Student: How does a binder grip a surface that mixes charged and greasy side chains? This site has arginines and a histidine on a helix, beside strands and a chain end rich in valine. The target is a DUF5666 domain-containing protein from Streptomyces sp. t39, possibly just one domain of it, and the binder is a nanobody.

Target: MAVVHLGHHQAPAVGTTIDRVHAGATVSATVTLRSIRPTHSGRAAGVVTALAGGKSTIVTFSADAYRRHARILTPGTRLIVRGQVTDIDRQRVLDVRAAVEVTV

Starting nanobody: EVQLQESGGGLVQAGGSLRLSCAASGSISSAYAMGWYRQAPGKQREVVAVILSDGEILYVDSVKGRFTISRDNAKNTVYLQMNSLKPEDTAVYYCNVLFDVITGYQEWGKGTLVTVSS

Here is the predicted structure of the unmutated complex.
Amino acid sequence: MAVVHLGHHQAPAVGTTIDRVHAGATVSATVTLRSIRPTHSGRAAGVVTALAGGKSTIVTFSADAYRRHARILTPGTRLIVRGQVTDIDRQRVLDVRAAVEVTV
Amino acid sequence: EVQLQESGGGLVQAGGSLRLSCAASGSISSAYAMGWYRQAPGKQREVVAVILSDGEILYVDSVKGRFTISRDNAKNTVYLQMNSLKPEDTAVYYCNVLFDVITGYQEWGKGTLVTVSS
């Protein structure tokens, strides 16, 4: 499960599922990318897991966000991601706006 | 091209503070990201803190609440204020600027050593 960061500054030190974070919140988390695939209109969707807990979280990328980060979006990569928690078809997802590799 | 020069490293006791600076020889205002990475002996170089082009800031969990990244636009300089230092923070600290996220074009500083003694 991803580590959740609420609002303007502090992220929890321990991972919290995005199910416990209200829709609209902006969060950061350290995750491992498990899968990624292109969807319609240049967008993409994938699955991440936090190191602790192992729970999977669905991530989405706008076309611009996917294009910007495609170089580092390889399954197995550890990332710090930042994005907005949203609901799509009654499923809580993380819409990723920024990502960086943990190791380089 | 743009060159990055770190300063501010040194030896400090646990609980102490240091401020690292990274001066760029040219403009970094349009870079996708800039920040600090560190490499401890025998480990991979890992992210510490990053400022993204939209002003969003990311920290690795182990430094949250203790380290603060900032920038001075007028000076093309990025800072890392490191408070409440621990021996596990001992590493060579590198400045990085990612100019073009699509191609991966980026520049690295040469590093500055931070040693935190017990």

Tutor: Charged groups need well-placed partners, while nonpolar ones favor close packing. All structures and outcomes here are predictions, with no measured affinities behind them. Numbering runs sequentially along each chain, without an antibody scheme.

The nanobody's framework holds the target's C-terminal end, CDR2 lies against the strands, and CDR1 and CDR3 meet the helix. Each mutant is compared with the reference, the best design so far.

Student: Take Val101Trp in the binder's CDR3, where valine packs against the target's Arg68. What happens?

Tutor: It is predicted to bind far worse, and no reliable complex emerges. The indole ring may be too bulky for the space beside the helix.

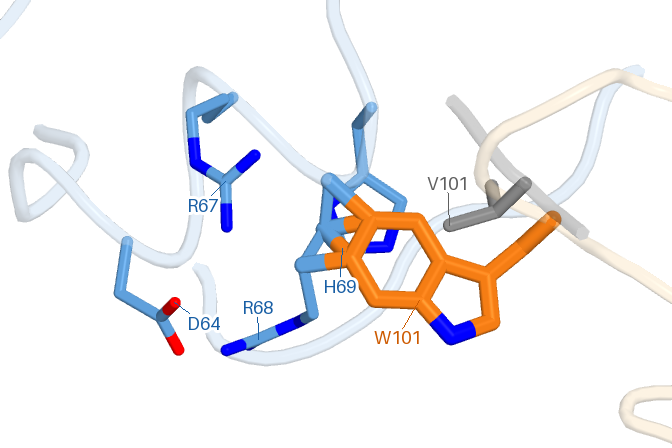
Val101Trp near target Arg67, Arg68 and His69, with the old side chain gray, the new one orange and target residues blue. These views use one predicted model apiece and draw its polar contacts as dashes; the discussion ignores those that don't recur across predictions.

Student: Leu52 in CDR2 only grazes the target's Ala98 and Val100. What about Leu52Lys?

Tutor: That mutant scores far below the reference, with no dependable placement on the target. Lysine probably suits neither those nonpolar neighbors nor the positive charge of the wider site.

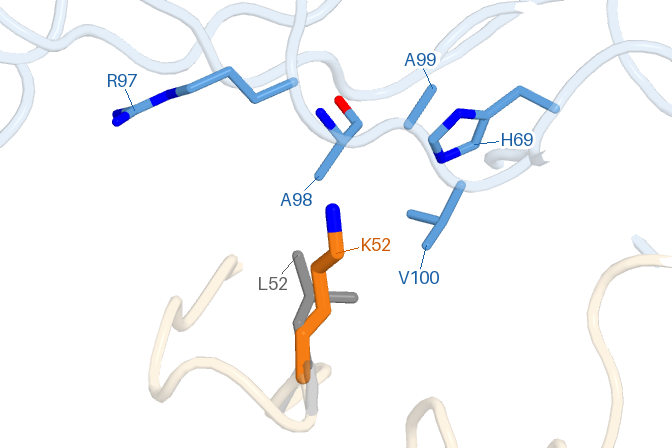
Leu52Lys laid onto the reference pose, near target Ala98, Ala99 and Val100.

Student: In CDR1, Tyr32 hydrogen-bonds to the target's His69. How does Tyr32Phe fare?

Tutor: Predicted binding is far worse, and the model cannot settle on a pose. Phenylalanine keeps the ring and lacks only the hydroxyl, which suggests that this hydrogen bond helps anchor the binder.

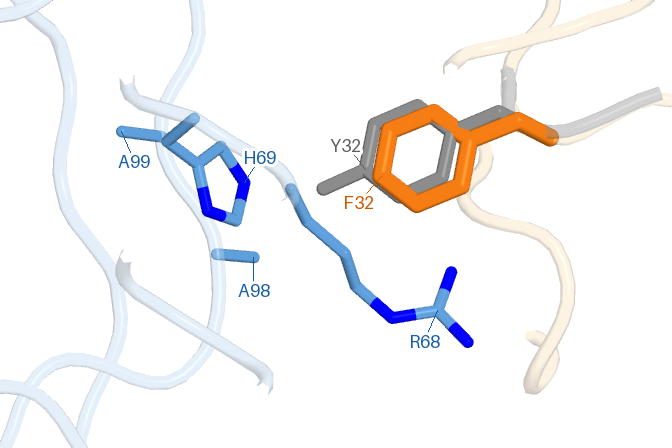
Tyr32Phe laid onto the reference pose, near target Arg68 and His69.

Student: Gly104 in CDR3 just brushes the target's Arg71. What does Gly104Glu do?

Tutor: It scores below the reference. Yet the glutamate packs on Arg71 and forms a salt bridge with it, and the binder's Asp61 gains a hydrogen bond to the target's Thr30. Those contacts don't explain the decline. An exposed salt bridge may fail to repay the cost of shedding water and fixing two flexible side chains.

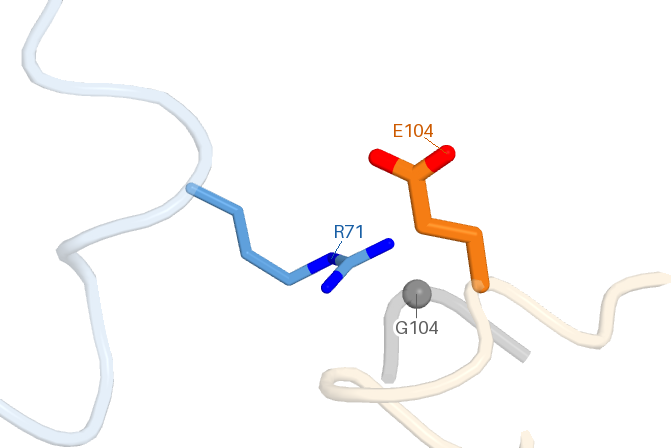
Gly104Glu beside target Arg71.

Student: Glu56 in CDR2 packs against the target's Arg82 and makes a salt bridge with it. And Glu56Asp?

Tutor: This mutant is predicted to bind better and becomes the reference, so Asp56 is carried forward. Aspartate makes the same two kinds of contact with Arg82. Being one methylene shorter, it may hold the charge in place with less flexibility to lose, though the contacts alone don't show why it helps.

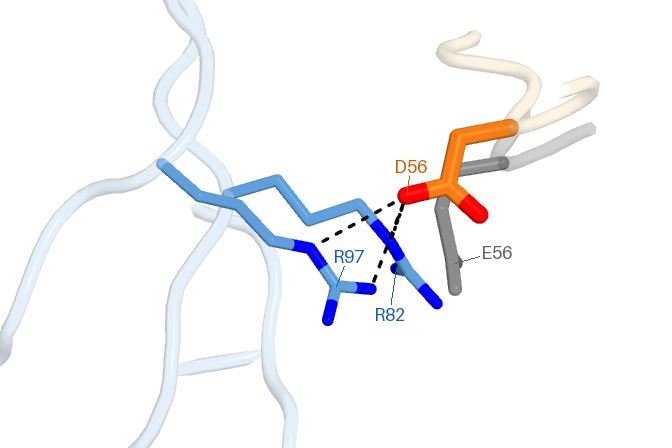
Glu56Asp with target Arg82 and Arg97.

Student: The binder's Thr103, in CDR3, has only a glancing contact with the target's Arg71. How about Thr103Asp?

Tutor: The prediction is for worse binding. Aspartate remains at the fringe of Arg71 without a salt bridge, and the binder's Ile102 loses its packing on the target's Arg67. The substitution seems to disturb the loop without finding a partner for its charge.

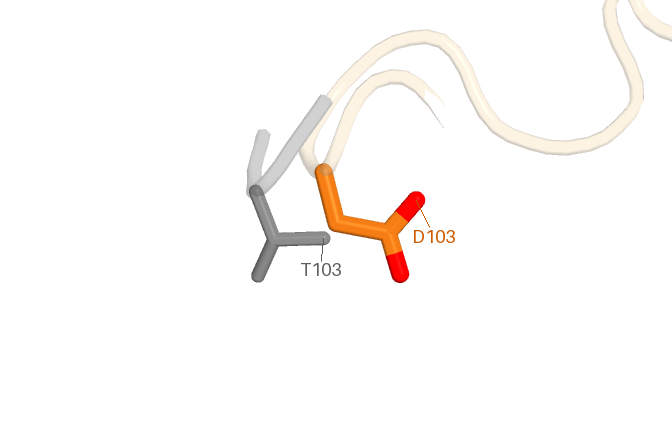
Thr103Asp, with no target residue close enough to be drawn.

Student: What comes of Val101Leu, replacing the binder's valine that rests on target Arg68?

Tutor: It scores below the reference. Leucine packs on both Arg68 and His69, but the neighboring binder residue Ile102 loses contact with the target's Arg67. The longer side chain may nudge the loop out of place, which would fit the tryptophan result.

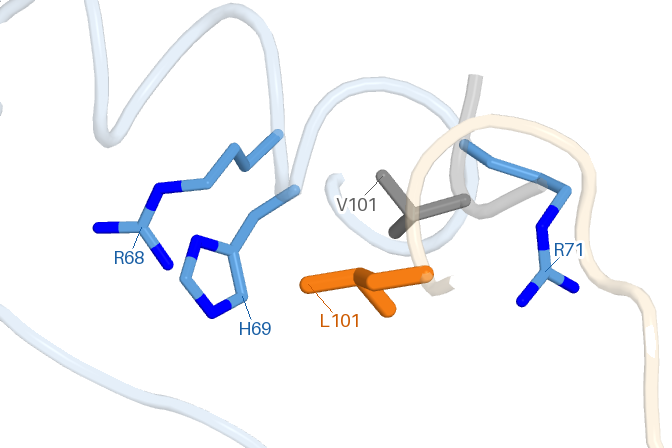
Val101Leu with target Arg68, His69 and Arg71.

Student: And Gly104Val, at the binder's glycine that skims target Arg71?

Tutor: Binding is predicted to be far worse, with no trustworthy pose. Valine branches right next to the backbone, so it may resist a loop shape that glycine adopts easily.

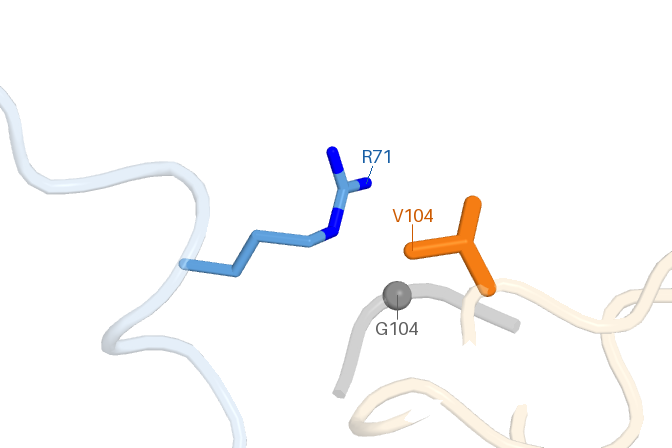
Gly104Val beside target Arg71.

Student: The binder's Leu58, just past Asp56, now packs on the target's Ile80, Arg82 and Val100. What does Leu58Arg give?

Tutor: A mutant that scores far below the reference and has no convincing docked arrangement. Arginine would put a positive charge on a largely nonpolar patch, right beside Arg82, and both features probably count against it.

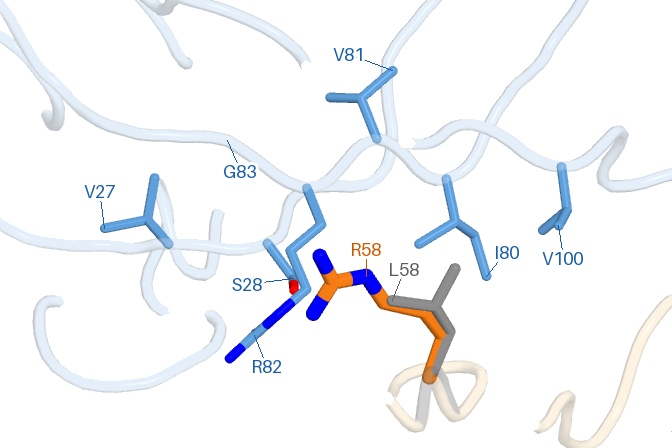
Leu58Arg laid onto the reference pose, near target Ile80, Arg82 and Val100.

Student: Leu98, at the base of CDR3, makes slight contact with the target's Arg71. What about Leu98His?

Tutor: It is predicted to bind far worse. Histidine keeps no steady contact with the target, and the binder shifts. Asp56 loses its salt bridge to target Arg82, and Leu58 comes off target Ile80. Such distant losses suggest that the leucine supports the binder's shape or orientation.

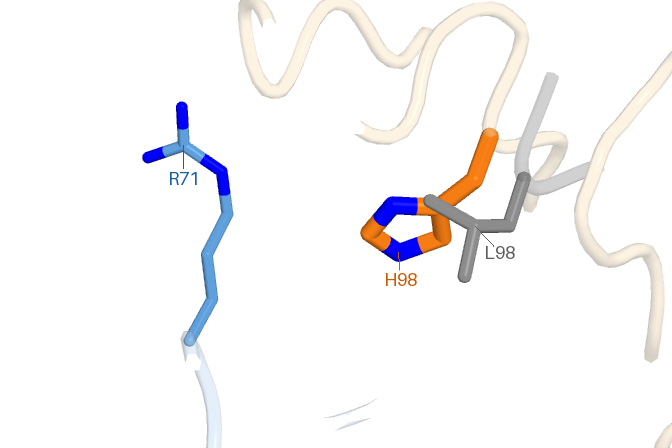
Leu98His near target Arg71.

Student: Suppose Tyr32Val replaces the binder's hydrogen-bond partner for target His69?

Tutor: That falls far below the reference in score, and no clear pose is found. Valine is short and has no hydroxyl, so it cannot reproduce the bond.

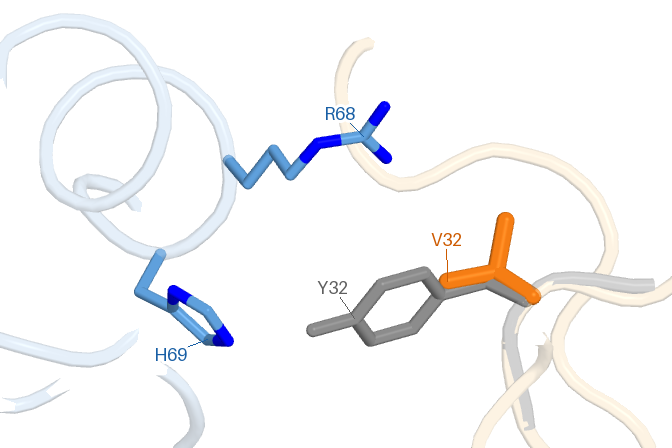
Tyr32Val laid onto the reference pose, near target Arg68 and His69.

Student: With Asp56 in place, the binder's Gly104 still sits at the edge of target Arg71. How does Gly104Glu do in this background?

Tutor: Again it is predicted to bind worse. Glutamate packs on Arg71 and pairs with its charge, and this time the pose moves. In neither background does that salt bridge bring a net benefit.

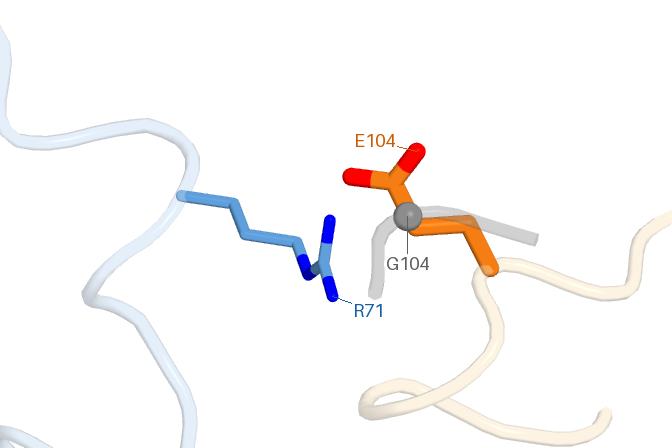
Gly104Glu in the Asp56 background, beside target Arg71.

Student: And Gly104Tyr, at that same light contact with target Arg71?

Tutor: It scores about level with the reference, which keeps its glycine. Tyrosine packs on Arg71 to no evident advantage. Since so large a residue is tolerated, size alone can't explain glutamate or valine. Charge and branching are likelier culprits.

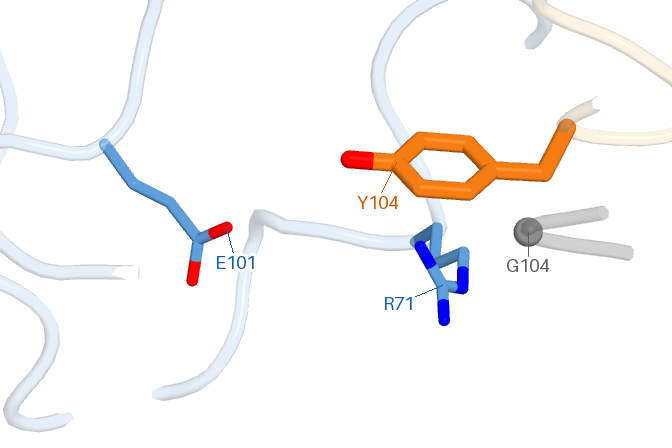
Gly104Tyr with target Arg71 and Glu101.

Student: Ile102 in CDR3 packs against the target's Arg67. What happens with Ile102Thr?

Tutor: It is predicted to bind far better, and the new reference carries both Asp56 and Thr102. The pose shifts. Threonine packs on the target's Arg68 and hydrogen-bonds to that residue's backbone through both its own backbone and its hydroxyl. Its backbone also bonds to the target's Arg71.

Elsewhere, the binder's Tyr32 gains packing on target His69 and a hydrogen bond to the backbone of target Ala99. Binder Val47 picks up target Ile80, while Leu58 lets go of target Val100. Threonine keeps isoleucine's branching but is smaller and polar, which probably lets the loop settle against exposed backbone groups of the helix.

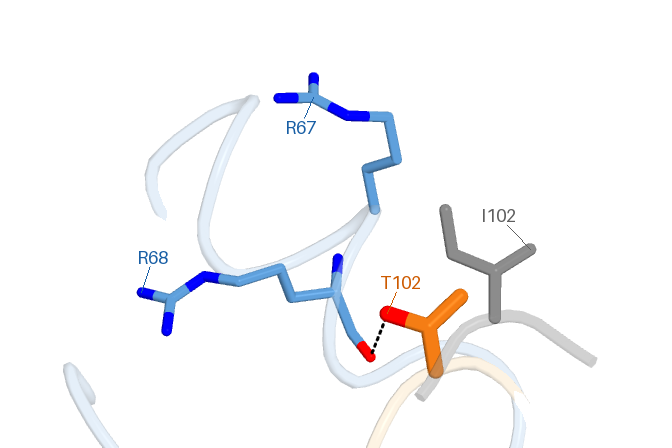
Ile102Thr with target Arg67 and Arg68.

Student: The binder's Val101 now packs on target Arg68 and His69, and its backbone hydrogen-bonds to Arg71. What about Val101Asp?

Tutor: That mutant scores far below the reference. Aspartate hardly reaches Arg68 or Arg71, and the binder moves. Tyr32 loses its packing on His69 and its bond to target Ala99, and Thr102 loses its backbone-to-backbone bond with Arg68, although Leu58 regains target Val100. Together with tryptophan and leucine, this suggests the position needs a compact nonpolar side chain, despite the surrounding arginines.

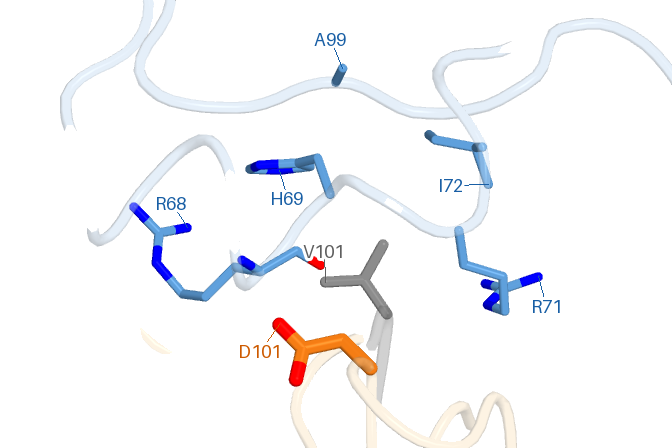
Val101Asp with target Arg68, His69 and Arg71.

Student: The binder's Tyr32 now packs on target His69 and hydrogen-bonds to both it and the Ala99 backbone. How does Tyr32Trp compare?

Tutor: Far worse binding is predicted, and the complex is left uncertain. Tryptophan is aromatic and can donate a hydrogen bond, but its donor sits elsewhere on a wider ring, probably out of register with those partners.

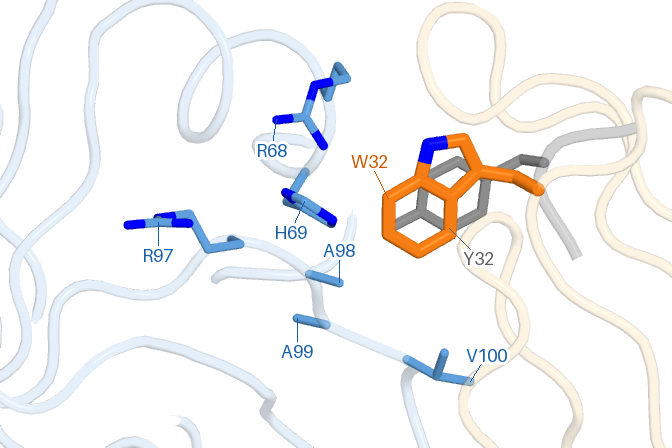
Tyr32Trp near target His69, Ala98 and Ala99.

Student: What about Tyr32Met, in place of those contacts with target His69 and Ala99?

Tutor: It scores far below the reference, without a credible pose. Methionine could bend to fill some of the space, but it has no hydroxyl for the hydrogen bonds.

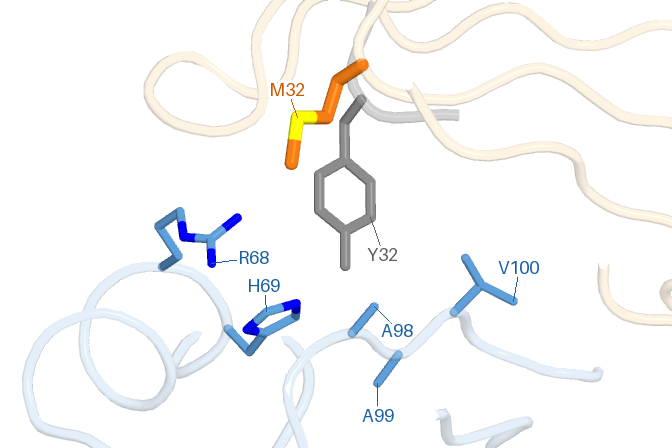
Tyr32Met laid onto the reference pose, near target His69 and Ala99.

Student: And Tyr32Gly, at the same spot between target His69 and Ala99?

Tutor: This too is predicted to bind far worse, with the binder's position unresolved. Removing the side chain forfeits both its packing and its hydrogen bonds, and may loosen CDR1.

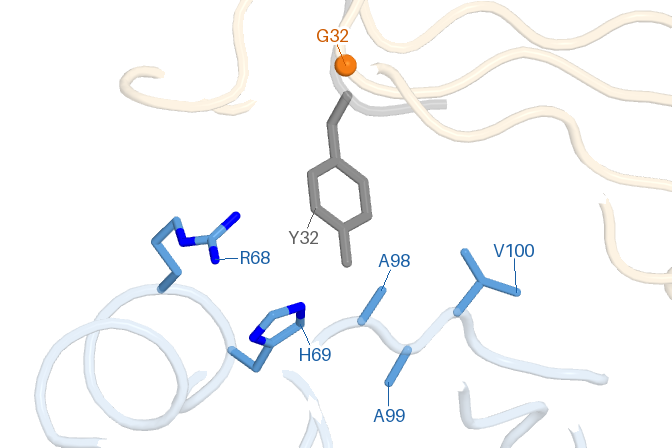
Tyr32Gly laid onto the reference pose, near target His69 and Ala99.

Student: How does Tyr32Phe fare with Thr102 present, now that the tyrosine touches both target His69 and Ala99?

Tutor: It again scores far below the reference and yields no reliable complex. Even with the new CDR3 contacts, the ring alone appears insufficient. Every replacement tried here lacks tyrosine's hydroxyl, and phenylalanine isolates that difference.

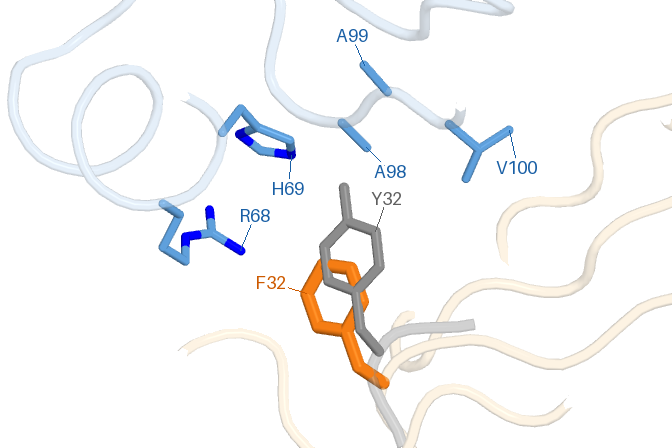
Tyr32Phe in the Thr102 background, laid onto the reference pose near target His69 and Ala99.

Student: Which design comes out best overall?

Tutor: Glu56Asp/Ile102Thr, which is predicted to bind far better than the starting nanobody and has a confidently modelled interface.

Final nanobody: EVQLQESGGGLVQAGGSLRLSCAASGSISSAYAMGWYRQAPGKQREVVAVILSDGDILYVDSVKGRFTISRDNAKNTVYLQMNSLKPEDTAVYYCNVLFDVTTGYQEWGKGTLVTVSS

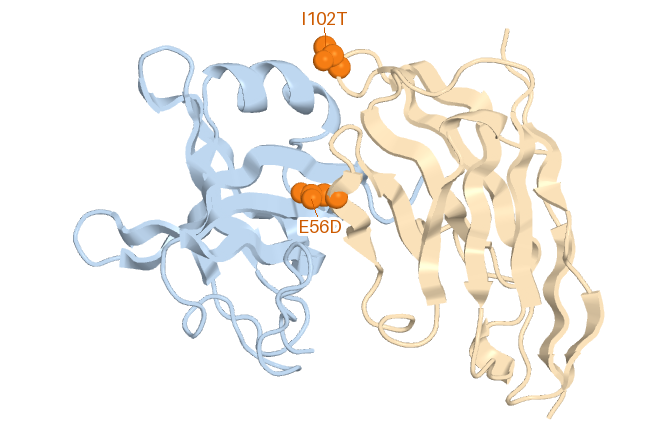
The final complex, with the target pale blue, the binder pale orange and the side chains of Glu56Asp/Ile102Thr as orange spheres.

Student: So what does this target want from a binder?

Tutor: At the helix, the predictions favor tyrosine at binder position 32, linking target His69 to the Ala99 backbone. They favor a compact valine at 101 and threonine at 102, whose hydroxyl and backbone bond to the backbone of target Arg68. On the strands, they favor a short acid at binder position 56 facing target Arg82, with leucine at 58 covering target Ile80.

The binder's framework residues Tyr37, Gln44, Arg45, Val47 and Trp108 hold the target's Val102 to Val104 through packing and backbone hydrogen bonds, though no mutant tests them.

The predictions argue against positive charge at binder positions 52 and 58, histidine for Leu98, larger side chains at 101, valine at 104 and any loss of the Tyr32 hydroxyl. They also discourage adding acids just because arginines are near, since those at 101, 103 and 104 all score below their references. What they favor is close fit and well-placed hydrogen bonds.